Engineer: The target is the bacterial ribosomal silencing factor RsfS: MSPQDLARYVAALAYEKKARDIVVLDVEALVRYCDSFVLCTASNPRQVRAIANHLLRELKGFEGLRRGSVEGLNTARWVLVDFGDIVVHVFDEEARVFYDLDGLWSDAPKVELGDLAALLPDRTPMTQAG

The starting nanobody, numbered sequentially along its chain, is: QVQLVESGGGPVEAGGSLRLSCAASGRFFNNLDMAWFRQAPGKEREFLSVLLPPSDSTSIADSVKGRFTMSRDPAKITVYLQMNGLKPEDTAVYYCAARPFHGPSGYNEPEYYDDWGQGTQVTVSS

In silico complex, binder last:
């Protein structure tokens, strides 16, 4: 799985929890030790936590990612989830604008996301195998 | 890019205290990981402490835990290193460093930091 494909999958997991304004930034040329940032927006602290915890659960032990560490979960205005090669930033609306990581990283190429729903695993139990 | 200026170093007697300051300039400064390192003559840079946004979590190296404390004044975009119980082996050049990475990966490794101050000398006499 390419770094960009992996970042799209992480973005798709955030999308599954109704994250908005999802942006994947290719930072490989800008920082020595990370390939991608995933930025996204949630409507309230409960949703911020739901997105972050979903990512931690779904990506636990995932090949090519380090075990996630998290900052900011208690206040849930800006939560950072660090998987090593991918760092995810989950903001509420006001924090997304205030911290302006979009502006800070404006020189980073944006990764085309495509249809994020199509990247998600099948969540339906297998009751009729073909 | 951010410019960093350390101050507060100098000679001090063993058992004494110093407070180092790191003043910064540049855009987006409040969003940066900020760290203190030191380098004694002939040795590699040694990690001392870091503050990590967004929660400003701190980590302190075991070698100085209990003696050194890092803090930040967000209004002035300044970080501090309070050093108590100083020993001759604390003699070194002390550096402030910053990076826009936003996370705990590699916070204790010098190669993960993009911007460095010029350093301030601390000399501890017995």
């Amino acid at each position: 799985m390419s770094p960009q494909d992996l970042a799209r999958y992480v973005a798709a997991l955030a999308y599954e929890k109704k994250a908005r304004d999802i942006v994947v930034l290719d930072v490989e040329a800008l920082v020595r030790y990370c390939d991608s940032f995933v930025l996204c927006t949630a409507s309230n602290p409960r949703q911020v936590r739901a997105i972050a915890n979903h990512l931690l659960r779904e990506l636990k032990g995932f090949e090519g990612l380090r075990r996630g560490s998290v900052e900011g979960l208690n206040t849930a205005r800006w939560v950072l989830v660090d998987f090593g090669d991918i760092v995810v930033h989950v903001f509420d609306e006001e924090a997304r604008v205030f911290y302006d990581l979009d502006g800070l990283w404006s020189d980073a190429p944006k990764v085309e996301l495509g249809d994020l729903a199509a990247l998600l695993p099948d969540r339906t139990p297998m009751t009729q195998a073909g | 890019q951010v410019q960093l200026v350390e101050s507060g170093g100098g000679p001090v007697e063993a058992g004494g205290s110093l407070r180092l300051s790191c003043a910064a300039s540049g855009r987006f400064f409040n969003n940066l990981d900020m760290a203190w390192f030191r380098q004694a003559p002939g040795k590699e840079r040694e990690f001392l402490s870091v503050l990590l946004p967004p929660s400003d979590s701190t980590s302190i190296a075991d070698s100085v835990k209990g003696r050194f404390t890092m803090s930040r004044d967000p209004a002035k975009i300044t970080v501090y290193l309070q050093m108590n119980g100083l020993k001759p082996e604390d003699t070194a050049v002390y550096y402030c460093a910053a990076r826009p990475f936003h996370g705990p990966s590699g916070y204790n490794e010098p190669e993960y930091y993009d911007d460095w101050g010029q350093g301030t000398q601390v000399t501890v006499s017995s």

Analyst: All structures and binding outcomes here are computed rather than measured.

Engineer: What does Phe28→Trp + Ser55→Thr + Pro104→Tyr do to the nanobody?

Analyst: Predicted binding is reduced. Originally, Phe28 in CDR1 rests against target Asp100, Gly103 and Leu104, Ser55 in CDR2 hydrogen-bonds to target Glu71, and Pro104 in CDR3 meets target Asp82. The mutant cannot be placed reliably, so the cause is unclear.

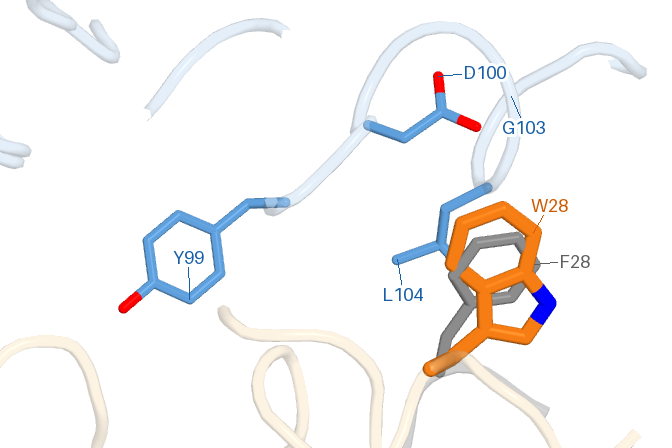
Phe28→Trp, old side chain gray and new orange, with target Asp100, Gly103 and Leu104 in blue. Each close-up shows one of several predicted models, with close polar atoms joined by dashes; a bond that most other predictions lack is treated as absent in the text.

Engineer: And Pro100→Ile + Ser105→Gly in CDR3?

Analyst: It comes out behind the starting design, with an uncertain pose. Pro100 ordinarily touches target Trp105, and glycine lacks the hydroxyl that Ser105 offers target Arg66 and Asp82. Either change could matter.

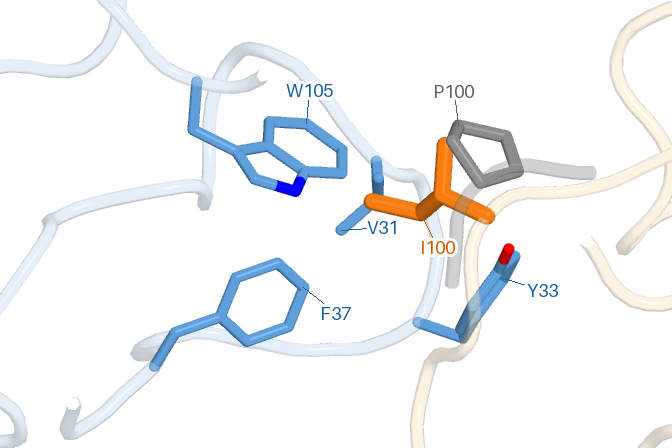
Pro100→Ile, overlaid on the earlier pose, with target Tyr33, Phe37 and Trp105.

Engineer: What about Phe101→Ala in CDR3?

Analyst: The modelled interface improves greatly, making this the incumbent. Phenylalanine only grazes target Tyr33, whereas alanine sits against target Trp78, and binder His102 gains contacts with target Cys34, Gly84 and Val87. Removing bulk probably lets the loop settle closer.

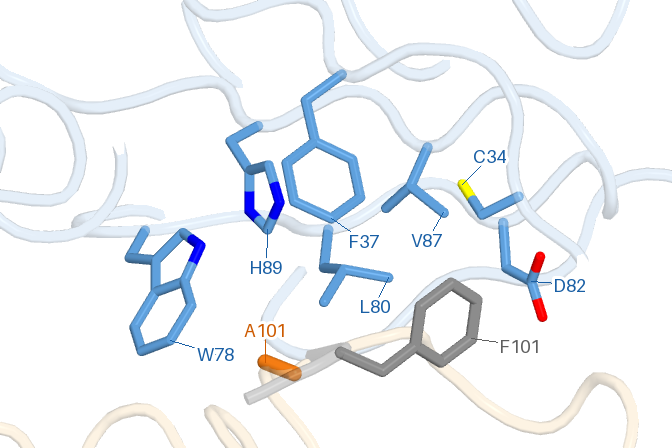
Phe101→Ala with target Trp78, Leu80 and Val87.

Engineer: Suppose we add Pro54→Val + Gly103→Pro + Ser105→Arg.

Analyst: Predicted binding improves, and all three carry forward. Val54 in CDR2 keeps target Glu71 and Trp78 and adds Leu80. Pro103 nestles against target Tyr33, Leu80, Asp82 and Val87, where glycine makes little contact. Arg105 turns serine's hydrogen bonding with target Asp82 into a salt bridge, despite the like charge of target Arg66 nearby. Binder Ser55 loses its hydrogen bond, and the credit cannot be divided.

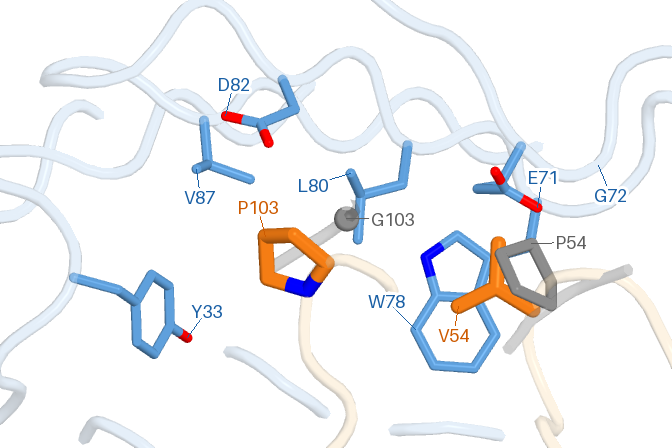
Pro54→Val and Gly103→Pro with target Tyr33, Trp78, Leu80 and Val87.

Engineer: How does Phe28→Tyr fare?

Analyst: It is predicted to be tolerated, and the incumbent stays. Tyrosine retains the ring's packing and adds hydrogen bonds to target Asp100 and the Leu104 backbone. Binder Asn30 loses its bond to target Phe98, perhaps offsetting that gain.

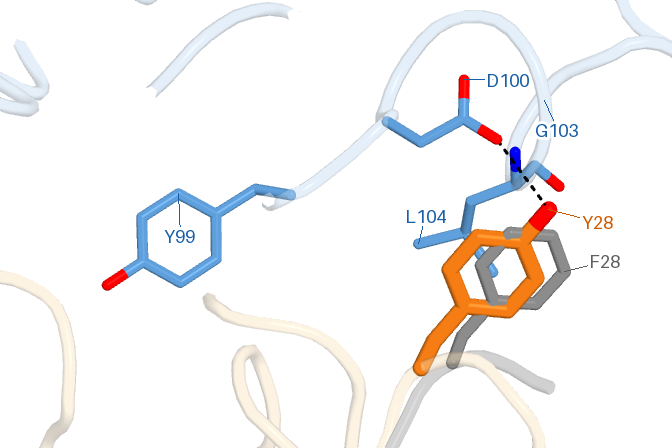
Phe28→Tyr with target Asp100, Gly103 and Leu104.

Engineer: And Asn31→Trp in CDR1?

Analyst: Predicted binding falls sharply, with no dependable pose. Asn31 fits among target Trp78, Tyr99 and Leu101 and hydrogen-bonds to the Tyr99 backbone. An indole is probably too large to do the same.

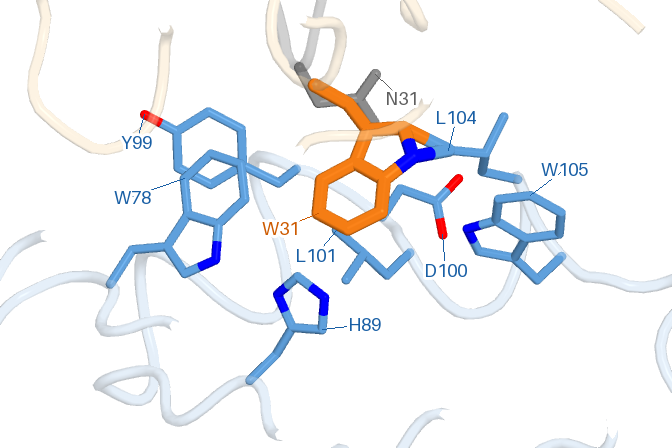
Asn31→Trp with target Trp78, Tyr99 and Leu101.

Engineer: What happens with Ala101→Trp + Arg105→Asn?

Analyst: The modelled interface deteriorates badly. Asn105 loses the salt bridge. Trp101 spreads across target Tyr33, Glu71, Leu80, Asp82 and Val87, apparently displacing binder Pro103 from Leu80 and Asp82. One residue's new contacts can come at a neighbor's expense.

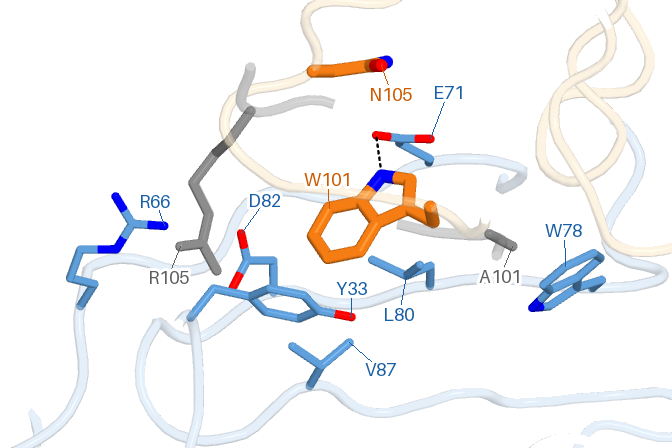
Ala101→Trp and Arg105→Asn with target Tyr33, Leu80 and Asp82.

Engineer: How about Arg27→Asn + Pro103→Leu?

Analyst: That comes out far behind in the prediction. CDR1 loses Arg27's salt bridge to target Asp100, and Leu103 keeps only target Val87 among proline's partners. The compact ring may fit where a longer hydrophobic chain cannot.

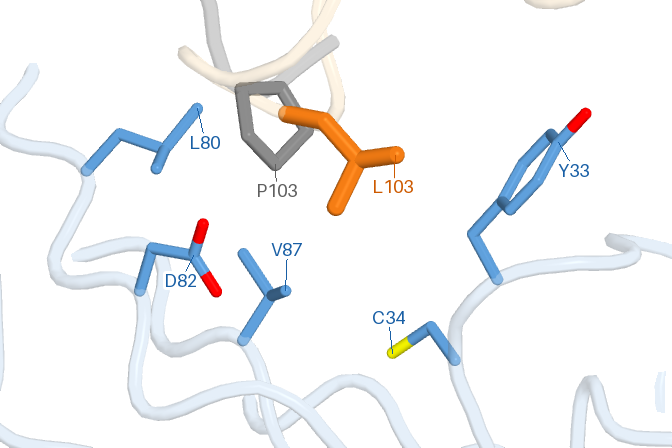
Pro103→Leu with target Tyr33, Leu80, Asp82 and Val87.

Engineer: And Asn31→Asp + Pro100→Phe + Pro103→Arg?

Analyst: Predicted binding is reduced. Asp31 touches only target Tyr99, without the backbone hydrogen bond, Phe100 trades target Trp105 for Leu104, and Arg103 retains only target Tyr33. Charges may suit these largely nonpolar patches poorly.

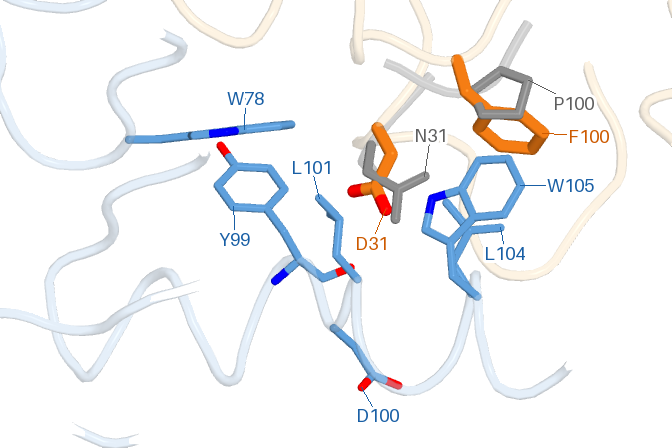
Asn31→Asp and Pro100→Phe with target Tyr99, Leu104 and Trp105.

Engineer: What of Arg27→Ala + Phe28→Ile + Val54→Ile?

Analyst: Predicted binding is essentially unchanged, so the incumbent stands. Ile54 keeps valine's partners, Ile28 touches only target Asp100, and Ala27 gives up the salt bridge to it. That bridge therefore looks dispensable, which casts suspicion on Pro103→Leu earlier.

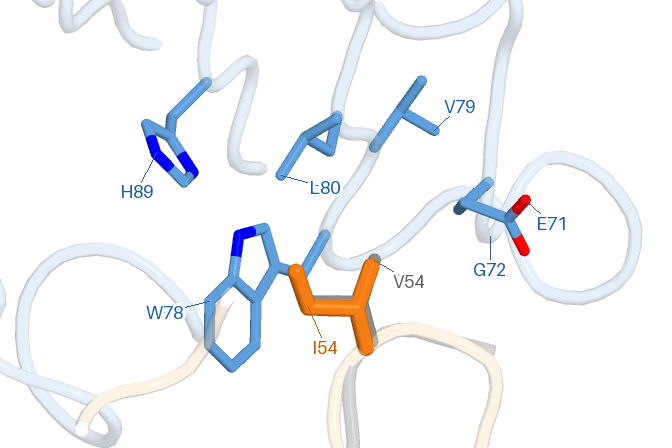
Val54→Ile with target Glu71, Trp78 and Leu80.

Engineer: And Phe28→Leu + Ser55→Tyr?

Analyst: The pair is predicted to be very damaging. Phe28's packing ring is replaced, and Ser55, which just brushes target Glu71 and Gly72, becomes much larger. Crowding is plausible, but there is no trustworthy pose to show it.

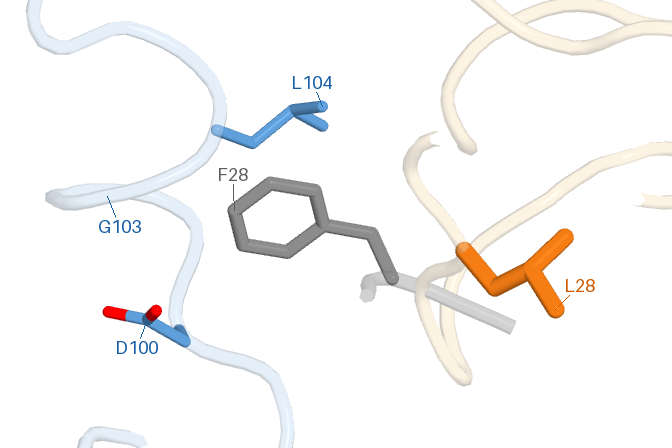
Phe28→Leu with target Asp100, Gly103 and Leu104.

Engineer: How does Ser55→Pro + Pro104→Tyr compare?

Analyst: It falls far behind in the prediction and has no settled placement. Both original residues lie by target Glu71. Adding one proline and removing another might reshape both loops.

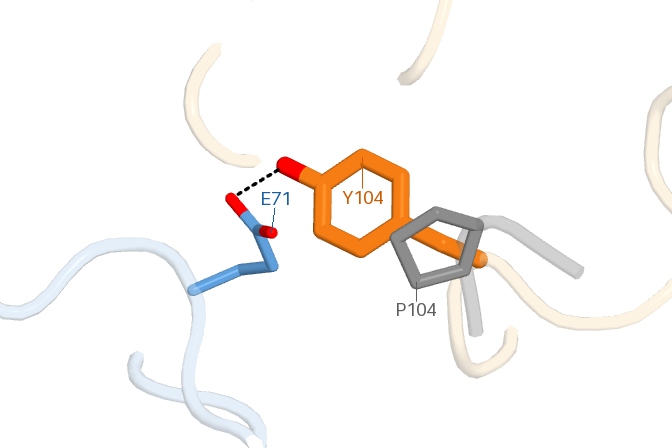
Pro104→Tyr with target Glu71.

Engineer: What about Val54→Phe + Pro103→Gly + Arg105→Ser?

Analyst: Predicted binding drops steeply, and the new contacts are uncertain. The mutant removes Pro103's ring and Arg105's charge while adding bulk beside target Trp78 and Leu80. Any of these could contribute.

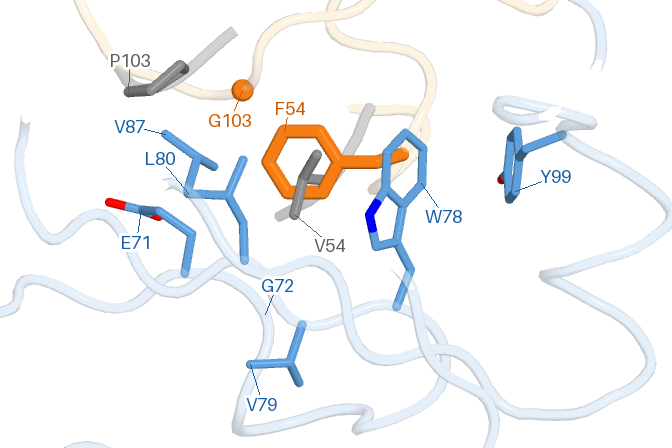
Val54→Phe and Pro103→Gly with target Trp78, Leu80 and Val87.

Engineer: And Pro53→Ala in CDR2 + Pro100→Gln?

Analyst: This comes out ahead in the prediction and becomes the incumbent. Ala53 gives up proline's contact with target Trp78, and Gln100 meets target Leu104 instead of Trp105. Binder Ser55 regains its hydrogen bond to target Glu71, while Arg105 gains one to target Gly84's backbone. Removing the prolines may let nearby residues align better.

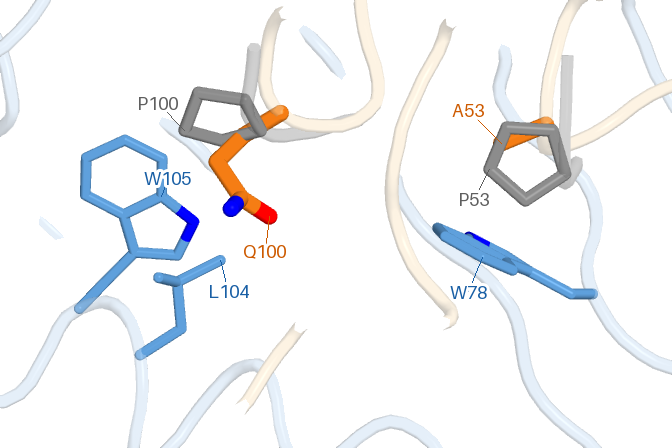
Pro53→Ala and Pro100→Gln with target Trp78, Leu104 and Trp105.

Engineer: What does Arg27→Gln + Asn30→Lys + Ala101→Leu do?

Analyst: The modelled interface deteriorates severely. Gln27 loses only a marginal contact, and Lys30 adds target Tyr99 to Phe98. Leu101 reaches beyond target Trp78 to His89, but binder Asn31 leaves Trp78 and binder Pro103 leaves target Leu80. Bulk at position 101 may again disturb the surrounding fit.

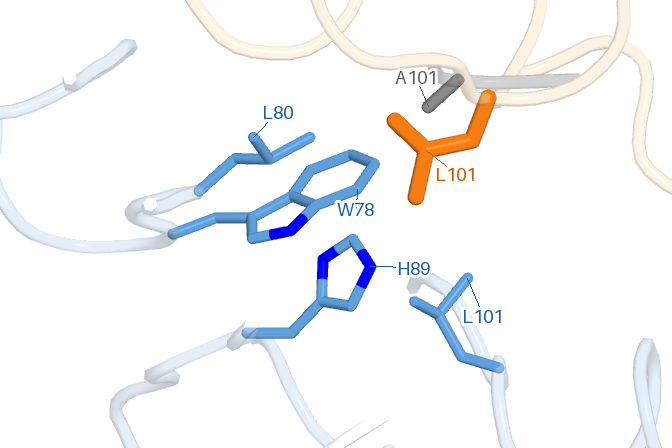
Ala101→Leu with target Trp78, Leu80 and His89.

Engineer: And Phe28→Tyr + Ser55→Arg?

Analyst: Predicted binding is reduced. Neither new residue holds a steady contact, so Phe28's packing and Ser55's bond to target Glu71 both go. Tyrosine alone is tolerated in an earlier incumbent, making arginine the likelier cause.

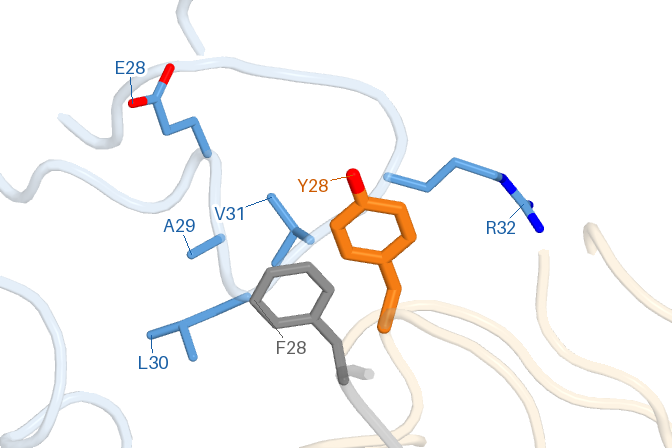
Phe28→Tyr, with the old binder overlaid on the new pose, and target Glu28 through Arg32.

Engineer: How about Val54→Phe + Ser55→Leu + Pro104→Lys?

Analyst: It is predicted to be strongly damaging. Phe54 keeps target Glu71, Trp78 and Leu80 but loses Val79. Leu55 cannot make serine's hydrogen bond to Glu71, and Lys104 replaces proline's packing there with a backbone hydrogen bond, forming no salt bridge.

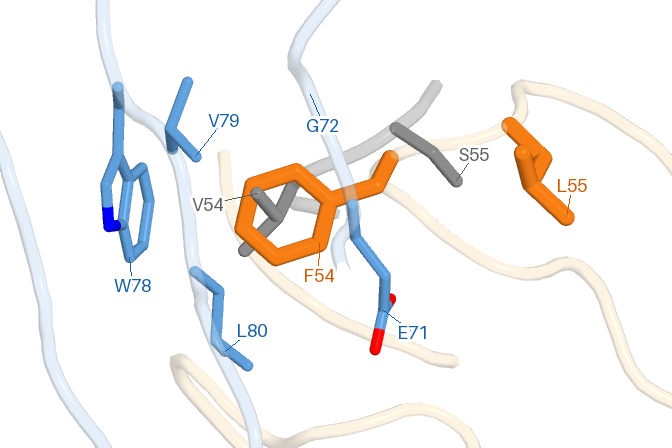
Val54→Phe and Ser55→Leu with target Glu71, Trp78, Val79 and Leu80.

Engineer: Which design is best overall?

Analyst: The one carrying Pro53→Ala + Pro54→Val + Pro100→Gln + Phe101→Ala + Gly103→Pro + Ser105→Arg, predicted far ahead of the start with a confidently modelled interface: QVQLVESGGGPVEAGGSLRLSCAASGRFFNNLDMAWFRQAPGKEREFLSVLLAVSDSTSIADSVKGRFTMSRDPAKITVYLQMNGLKPEDTAVYYCAARQAHPPRGYNEPEYYDDWGQGTQVTVSS

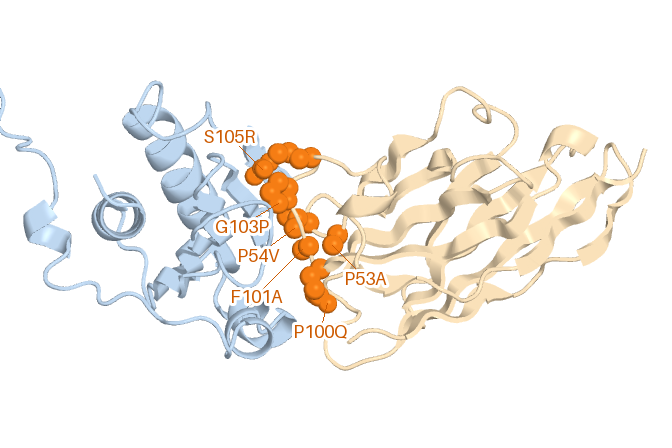
The final complex, target pale blue and binder pale orange, with side chains that differ from the start as orange spheres.

Engineer: So what does RsfS want from a binder?

Analyst: The predictions favor compact nonpolar side chains against the target strands bearing Trp78, Leu80 and Val87. Binder Ala101 is the clearest case, while Pro103 and valine or isoleucine at 54 draw their support from combined changes.

Around that core, they favor binder Asn31 bonding to target Tyr99's backbone, Ser55 bonding to target Glu71, and Arg105 pairing with target Asp82. Binder position 28, beside target Asp100 and Leu104, accepts phenylalanine or tyrosine, and the binder's Ala53 and Gln100 together are preferred to prolines.

They disfavor bulk at binder positions 31 and 101. Every mutant replacing Ser55, Pro103 or Pro104 also falls behind, though always alongside other changes. Larger side chains offer no predicted benefit when their extra contacts dislodge their neighbors.